The target is thioredoxin from Methanomicrobiales: MAVKVLSFYQDGCMGCLEQESINKEIEADLEIEIEAIDAKEHQEYISRYGLKVTPTTIILCDDQVVEKVEGILLQEEFLELLTKYL

The starting antibody Fv, numbered sequentially along each chain (H: heavy, L: light, target residues unprefixed): VH: QVQLQQSGAELVRPGTSVKVSCKASGYDFTSAELEWIKQRPGQGLEWIGVINPLFDSINYNEKFRVKATLTADKSSSTAYMQLSSLTSDDSAVYFCARDFFNYWGQGTLVTVSA VL: DIVMTQAAPSVPVTPGESVSISCRSSKSLTRSNGTSLLFWFLQRPGQSPQVLIYRGSNRASGVPDRFSGSGSGTAFTLRISRVEAEDVGVYYCMQYLQDPLTFGSGTRLEIK

The predicted pose of the binder on its target:
Amino acid sequence: MAVKVLSFYQDGCMGCLEQESINKEIEADLEIEIEAIDAKEHQEYISRYGLKVTPTTIILCDDQVVEKVEGILLQEEFLELLTKYL
Amino acid sequence: QVQLQQSGAELVRPGTSVKVSCKASGYDFTSAELEWIKQRPGQGLEWIGVINPLFDSINYNEKFRVKATLTADKSSSTAYMQLSSLTSDDSAVYFCARDFFNYWGQGTLVTVSA
Amino acid sequence: DIVMTQAAPSVPVTPGESVSISCRSSKSLTRSNGTSLLFWFLQRPGQSPQVLIYRGSNRASGVPDRFSGSGSGTAFTLRISRVEAEDVGVYYCMQYLQDPLTFGSGTRLEIK
């Protein structure tokens, strides 16, 4: 029921710039909030979610990880993944 | 000022190993990924892989996964690439680059000579 | 792996003229919003490569506006207007849609 989306980024990450653009379109289309998290500023999440690269998108459903996507998550795939849980 | 200073030219024999260094300065070493690129004369550029010091993670081009070993020392802000079982095909200039290719080292010439 | 093809190994040009350098990819690099996940680099003789264009058409900081990138899908063009002597070097395209990152074979710009 409670769907939460986390988007991890780093400074100087070109893929993160692309993902930021995609995330804004998703937020507008689905009227959801995607939490953008600077991985360097919040290093506690590195071990918690096994972060290896940015961008990384985590989808939580009732506080459980249901999707972890490493690298750029294009809008079409992102919509497909989110509709599974909305 | 961001700088990437690479180690000097290497002349080595086939079958040996060599380790190239890339020292970063003027920037937080863990804030960006560091890429390694191979350039042979007339062959263009090949991506070897990337090391991310923030995550302690490495992603290799599969073509180089056995040939190259990437490491980093956060305390000295230095990335390393070791090339093993050297052949003449490994003779090239090797670059490190960071901040998704916005900054490049000067290159390290490796010459493998029998 | 995404194969990047630069069919012309060299392109001659007279200073002051314009030139175009082509690059093709084996897979579409273009997002639905029209952004292409492609770099253009210049490597001048004896130097490291430098970024000219990112996102297919965005000039990197300090790059003159006589450099422009265009194209979409699987076909891309770097255009250099009013070529100057310092533009001599090898031009590479590179895709960053997926790993491994792959470069074109390079196109050398030669002054006649």
């Amino acid at each position: 029921m409670a769907v939460k989306v986390l988007s991890f980024y780093q400074d100087g990450c070109m893929g993160c710039l692309e993902q930021e653009s995609i995330n804004k379109e998703i937020e507008a289309d689905l009227e959801i909030e995607i939490e953008a998290i600077d991985a360097k500023e919040h290093q506690e999440y590195i071990s918690r979610y096994g972060l290896k690269v940015t961008p990384t998108t985590i989808i939580l459903c009732d506080d459980q990880v249901v999707e972890k996507v490493e690298g750029i998550l294009l809008q079409e795939e992102f919509l497909e993944l989110l509709t599974k849980y909305l | 000022q961001v700088q990437l200073q690479q180690s000097g030219a290497e002349l080595v024999r086939p079958g040996t190993s060599v380790k190239v260094s890339c020292k970063a300065s003027g920037y937080d070493f863990t804030s960006a990924e560091l890429e390694w690129i191979k350039q042979r004369p007339g062959q263009g550029l090949e991506w070897i892989g990337v090391i991310n010091p923030l995550f302690d993670s490495i992603n290799y081009n599969e073509k180089f996964r056995v040939k190259a070993t990437l490491t980093a020392d956060k305390s000295s802000s230095t990335a390393y690439m070791q090339l093993s079982s050297l052949t003449s095909d490994d003779s090239a200039v090797y670059f490190c680059a960071r901040d998704f290719f916005n900054y490049w080292g000067q290159g390290t010439l490796v010459t493998v000579s029998a | 792996d995404i194969v990047m093809t630069q069919a012309a190994p060299s392109v001659p040009v007279t200073p002051g003229e314009s030139v175009s350098i082509s690059c093709r990819s084996s897979k579409s690099l273009t997002r639905s919003n029209g952004t292409s996940l492609l770099f253009w680099f210049l490597q001048r003789p004896g130097q490291s490569p430098q970024v000219l264009i990112y996102r297919g058409s965005n000039r990197a900081s300090g790059v003159p506006d006589r450099f422009s990138g265009s194209g979409s899908g699987t076909a891309f063009t770097l255009r250099i207007s009013r070529v100057e002597a310092e533009d001599v070097g090898v031009y590479y395209c590179m895709q960053y849609l997926q790993d491994p990152l792959t470069f074109g074979s390079g196109t050398r710009l030669e002054i006649k």

All structures and binding changes here come from a predictive model, and none were measured in the lab.

The first variant pairs L:L37→Y with L:R55→N, and in silico it looks like a major downgrade. In the starting design, both residues lie against E18, and L:R55 also forms a salt bridge with it and a hydrogen bond to the L17 backbone. The model cannot place the variant reliably. Losing the positive charge or crowding E18 with tyrosine could each be responsible, and the starting design remains the baseline.

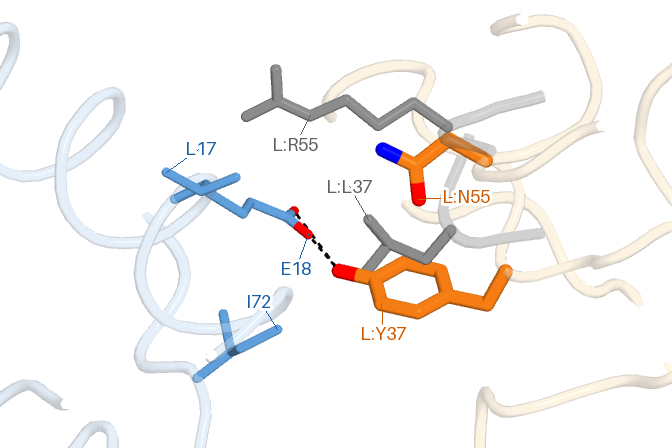
L:L37→Y and L:R55→N near L17, E18 and I72, with old side chains in gray, new ones in orange and target residues in blue. The close-ups each come from a single predicted structure, whose polar contacts are dashed; some don't hold up in repeat predictions, and the text doesn't count them.

The H:N52→F edit boosts predicted affinity for the target. This CDR-H2 position trades a hydrogen bond to Q10 for contact with V53, a nonpolar side chain that plausibly suits an aromatic ring. Elsewhere, H:L54 loses contact with Q10, while L:Y96 settles against M14 and E18, so the benefit may extend beyond the edited site. This variant becomes the baseline.

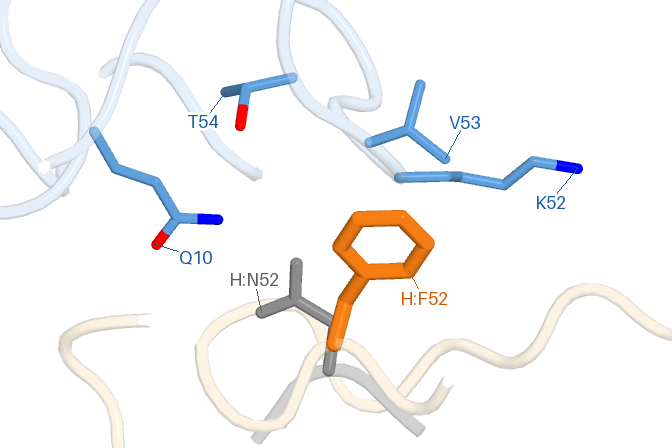
H:N52→F beside target residues Q10, K52, V53 and T54.

Swapped into the baseline, L:Y96→N and L:L97→V severely impair modelled binding. In CDR-L3, L:Y96 rests against M14 and E18 and hydrogen-bonds to the latter, while L:L97 meets L74. The smaller replacements may fall short of these partners, but there is no dependable structure to confirm that or to separate the edits. Neither is kept.

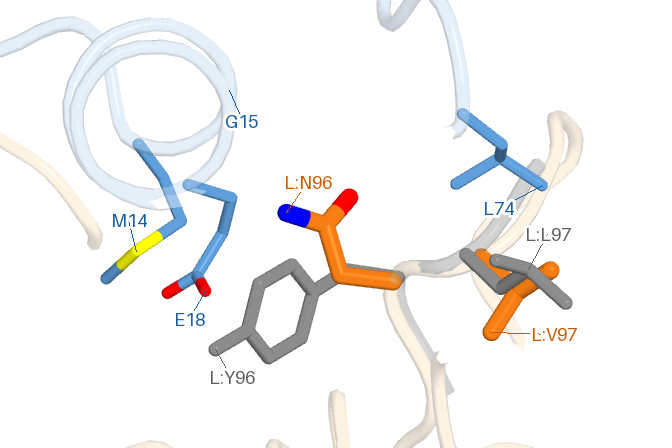
L:Y96→N and L:L97→V with target residues M14, G15, E18 and L74.

A quick computational pass on H:D28→L with L:L101→I suggests that the pair hurts binding badly. In the baseline, H:D28 forms a salt bridge with K40 and L:L101 touches M14. The variant's placement is uncertain. Leucine cannot keep the charge pairing, which makes the heavy-chain edit the likelier cause on chemical grounds. The baseline stands.

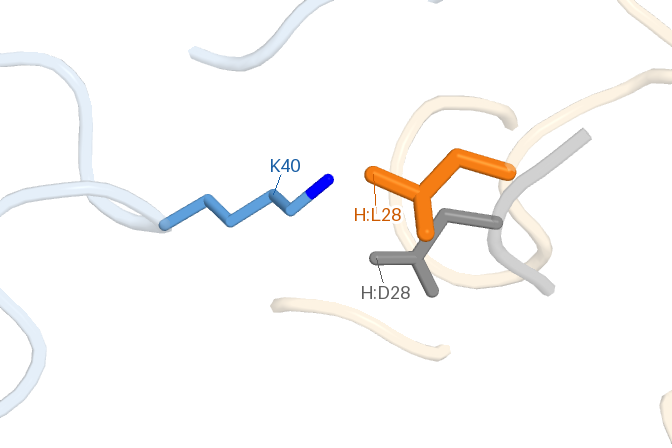
H:D28→L near target residue K40, with the variant overlaid on the baseline's pose.

In this model, L:N33→L appears to leave the binder far worse at binding the target. The CDR-L1 asparagine hydrogen-bonds to S21 and E25, whereas leucine only leans against E25. The two side chains are similar in size, so this polar stretch of helix seems to need a hydrogen-bonding partner. The edit is dropped.

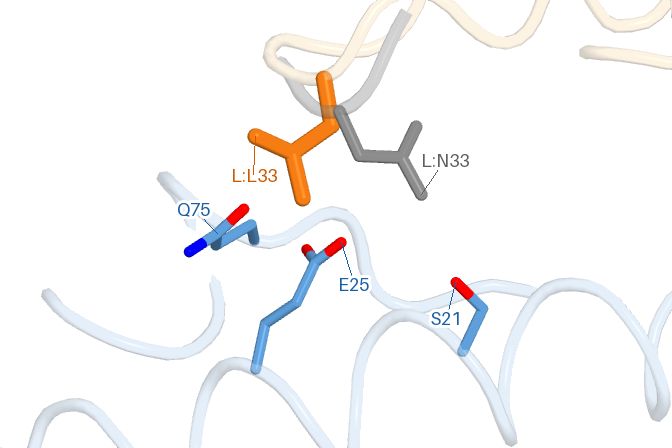
L:N33→L among target residues S21, E25 and Q75.

The variant carrying H:R98→L and L:T35→D is classed as neutral for predicted affinity. Neither arginine nor leucine at H:98 holds a lasting contact with the target. L:T35 only grazes E18, and aspartate puts a negative charge near that glutamate, while L:N33 loses its hydrogen bond to E25. These changes look unfavorable, so the contacts do not explain the even result. Neither edit is carried forward.

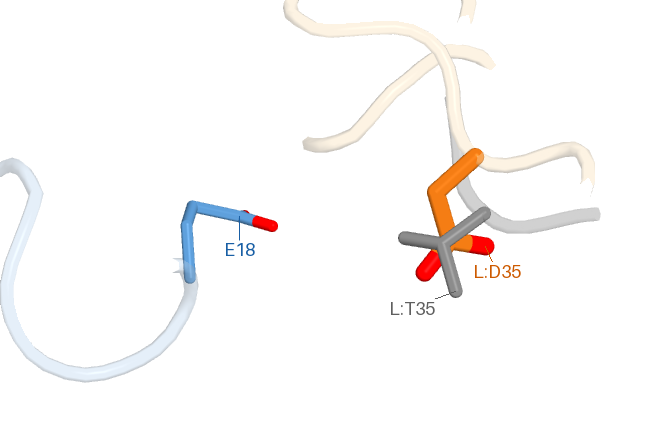
L:T35→D next to target residue E18.

Checked in silico, H:A32→H with L:S32→T looks like an upgrade. The alanine only skims Q10, D11 and G12, while the larger histidine lies against D11. Threonine preserves the serine's hydrogen bond to Q75, and H:L54 and H:F55 both gain contact with Q10. A closer fit along the Q10–G12 loop is a plausible reason, although the edits are not tested apart. Both enter the baseline.

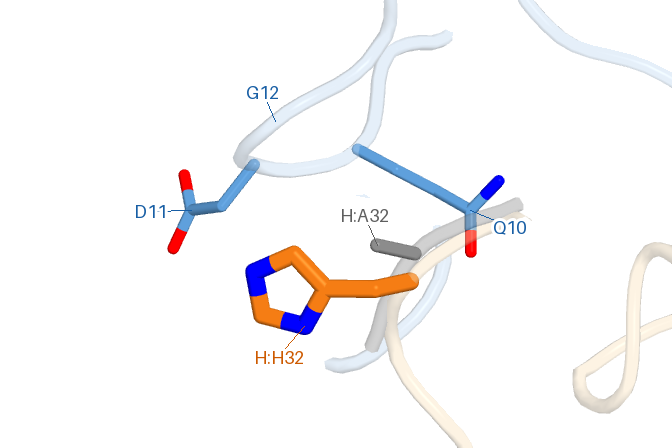
H:A32→H alongside target residues Q10, D11 and G12.

Together, L:N33→D and L:Y96→F greatly compromise predicted affinity. The hydrogen bond from L:N33 to E25 gives way to neighboring negative charges. Phenylalanine keeps the contact with M14 but, lacking the hydroxyl, no longer engages E18. L:R55 also loses its bond to the L17 backbone and its close fit against E18. Either edit could weaken the polar network along this helix, and both are discarded.

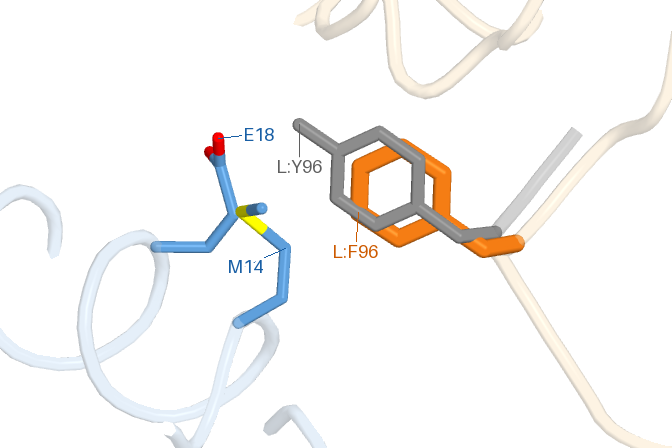
L:Y96→F with target residues M14 and E18.

Swapped into the current baseline, L:N33→L again sharply impairs computed binding. Leucine still touches E25 but cannot replace the asparagine's hydrogen bond to it. The L:R31 salt bridge to E25 also disappears, as does the contact between H:H32 and D11. The same result on two backgrounds strengthens the case for asparagine, which stays.

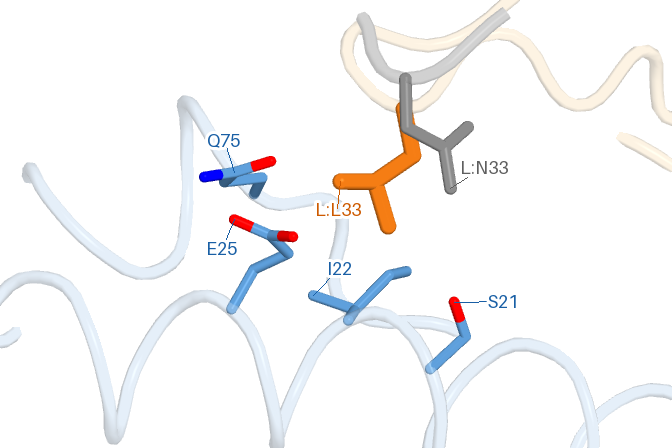
L:N33→L near target residues S21, I22, E25 and Q75.

On a quick pass through the model, L:R31→S with L:N33→D seems to hurt binding a great deal. The arginine forms salt bridges with E18 and E25, hydrogen-bonds to S21 and lies along I22, while serine keeps no stable contact. Aspartate at L:33 bonds to S21 in place of E25, and L:R55 loses its bond to the L17 backbone. Removing a positive charge and adding a negative one probably suits this acidic helix poorly, though each edit's share is unknown. The baseline is unchanged.

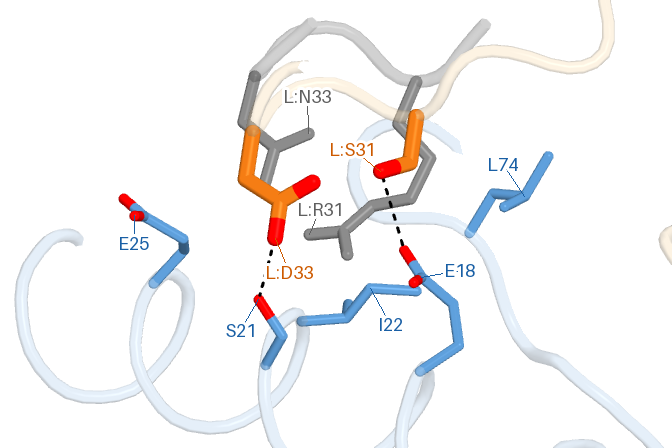
L:R31→S and L:N33→D with target residues E18, S21, I22, E25 and L74.

In this model, H:S31→D and H:F55→S appear to leave the binder much worse at binding. H:S31 sits against K40, and H:F55 fills a largely nonpolar patch formed by Q10, A39, I46 and L51 through T54. Serine could hardly cover that surface, so the missing ring is the natural suspect. With paired edits and no trustworthy pose, that remains an inference. Neither is adopted.

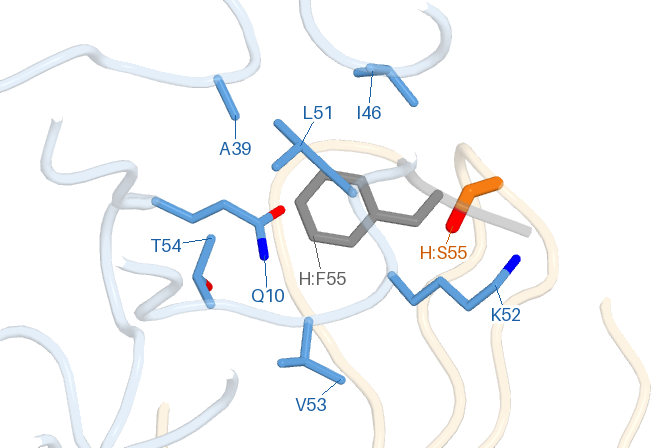
H:F55→S overlaid on the baseline's pose, among target residues Q10, A39, I46 and L51 through T54.

The L:T35→R variant is classed as affinity-reducing in the prediction. Where threonine merely brushes E18, arginine makes a salt bridge with it. However, L:R55 loses its hydrogen bond to the L17 backbone, and H:H32 comes away from D11. E18 already pairs with L:R31 and L:R55, so another arginine may disturb more than it adds. Threonine stays.

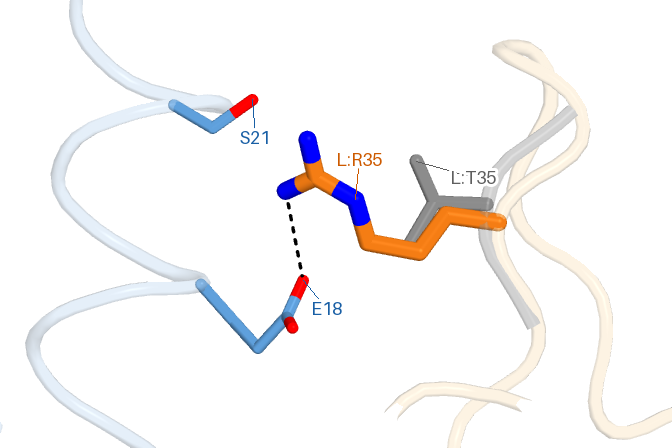
L:T35→R beside target residues E18 and S21.

An in silico check of H:S57→F points to a steep downgrade. Serine rests against K52 and hydrogen-bonds to its backbone. Phenylalanine touches both K52 and V53 but gives up that bond. The added nonpolar contact apparently cannot make up for a small polar side chain fitted to the loop's backbone, and the edit is set aside.

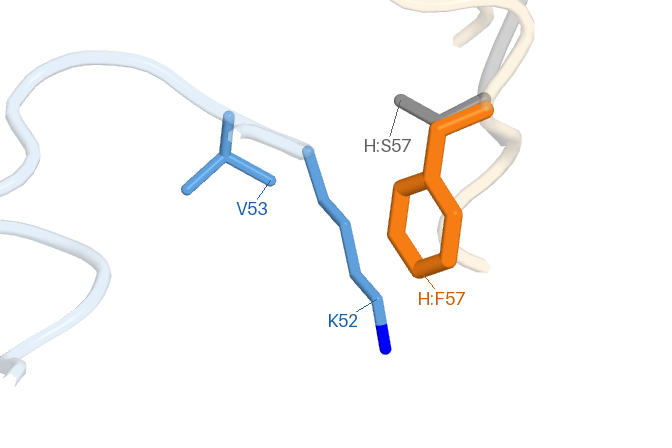
H:S57→F next to target residues K52 and V53.

The H:F52→G edit heavily compromises expected affinity. The ring's contact with V53 is lost, and glycine offers no persistent contact in return. It may also make CDR-H2 more flexible. With asparagine and glycine both faring worse than phenylalanine, covering V53 seems to be this position's job. The baseline keeps H:F52.

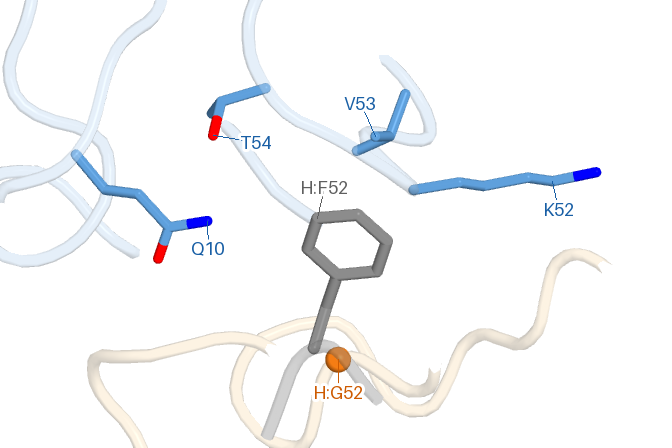
H:F52→G with target residues Q10, K52, V53 and T54.

Introduced into the baseline, H:D99→S and L:L101→I boost predicted binding. The CDR-H3 aspartate hardly reaches G12, whereas serine hydrogen-bonds to its backbone. L:L101 has no consistent contact in this baseline, and isoleucine just grazes M14. CDR-H1 also changes its hold: H:T30 gains a hydrogen bond to K40, H:S31 trades contact with K40 for a backbone-to-backbone bond with G12, and H:H32 shifts from D11 to G12. H:F55 loses contact with Q10.

A closer fit around G12, whose lack of a side chain leaves its backbone accessible, may explain the gain, but neither edit is isolated. Both are carried forward. That L:L101→I is tolerated here also points toward H:D28→L as the trouble in their earlier pairing.

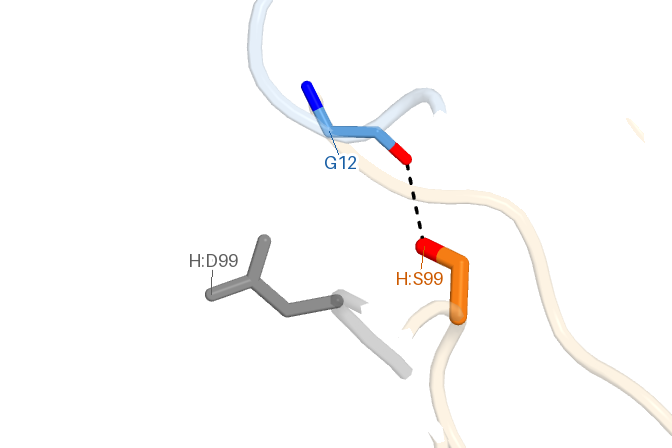
H:D99→S beside target residue G12.

A quick modelling pass finds H:E33→D with L:T32→S about binding-neutral. The glutamate lies at the fringe of G12, C13, M14 and T54, and the shorter aspartate makes a hydrogen bond to Q10 with no evident net benefit. At L:32, serine and threonine both bond to E25 and Q75, suggesting that the hydroxyl matters more than the methyl group. The baseline is retained.

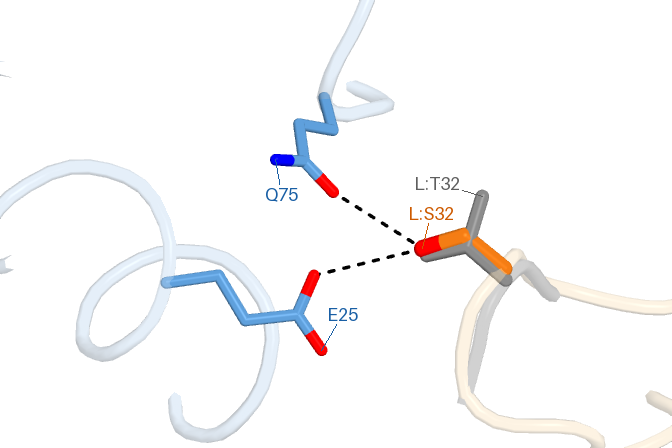
L:T32→S with target residues E25 and Q75.

In this model, H:E33→Y appears to make the binder far worse at binding the target. Glutamate has only glancing contact with G12, C13, M14 and T54, yet the tyrosine variant cannot be placed with confidence. Since aspartate is tolerated in the preceding variant, the position may lack room for a ring or may need its negative charge. The edit is not kept.

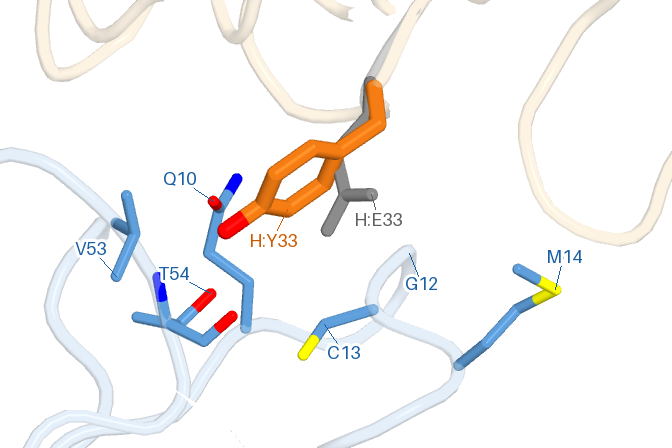
H:E33→Y overlaid on the baseline's pose, near target residues Q10, G12, C13, M14, V53 and T54.

The best design overall carries H:A32→H, H:N52→F, H:D99→S, L:S32→T and L:L101→I. It is predicted to bind far better than the starting design, and its interface is modelled with confidence.

Its sequence: VH: QVQLQQSGAELVRPGTSVKVSCKASGYDFTSHELEWIKQRPGQGLEWIGVIFPLFDSINYNEKFRVKATLTADKSSSTAYMQLSSLTSDDSAVYFCARSFFNYWGQGTLVTVSA VL: DIVMTQAAPSVPVTPGESVSISCRSSKSLTRTNGTSLLFWFLQRPGQSPQVLIYRGSNRASGVPDRFSGSGSGTAFTLRISRVEAEDVGVYYCMQYLQDPITFGSGTRLEIK

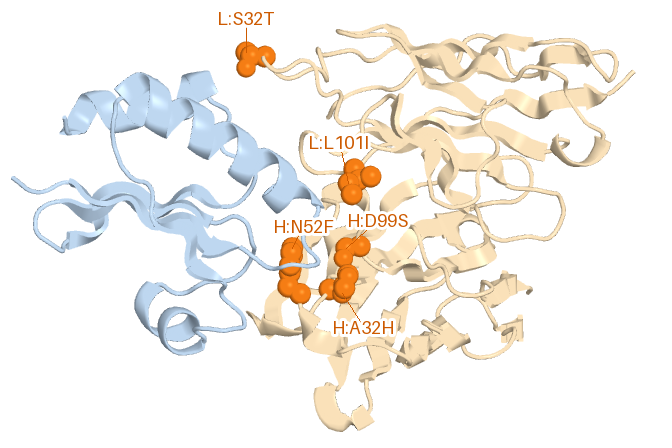
The whole final complex, with the target in pale blue, the binder in pale orange and side chains that differ from the start as orange spheres.

Against this target, the predictions favor large nonpolar side chains in CDR-H2: H:F52 on V53, with H:L54 and H:F55 over A39 and I46 and the latter extending along L51 through T54. H:F52 has the most direct support, since H:F55 is changed only in a pair and H:L54 is never changed. Next to them, a small hydrogen-bonding serine at H:57 is preferred to another ring.

Around G12, the favored design engages the target's backbone through H:S31 and H:S99, with H:H32 alongside, while H:D28 and H:T30 give K40 an acidic and a polar partner. M14 is surrounded by the aromatic residues H:F100, H:F101, L:F39 and L:Y96, of which only L:Y96 is probed by an edit.

Along the acidic helix from E18 to E25, the predictions favor positive charge at L:R31 and L:R55, a neutral amide at L:N33 and hydroxyl groups at L:Y96 and L:32, with L:L37 against E18 and L:L97 on nearby L74. Apart from L:N33, that picture rests on paired edits and modelled contacts.

The changes to avoid, by these predictions, are trading the hydrogen bonds at L:33 or H:57 for nonpolar bulk, removing the CDR-H2 rings or the established salt bridges, and putting tyrosine at H:33. An extra arginine at L:35 is also disfavored, so any new contact should be weighed against those lost elsewhere in the interface.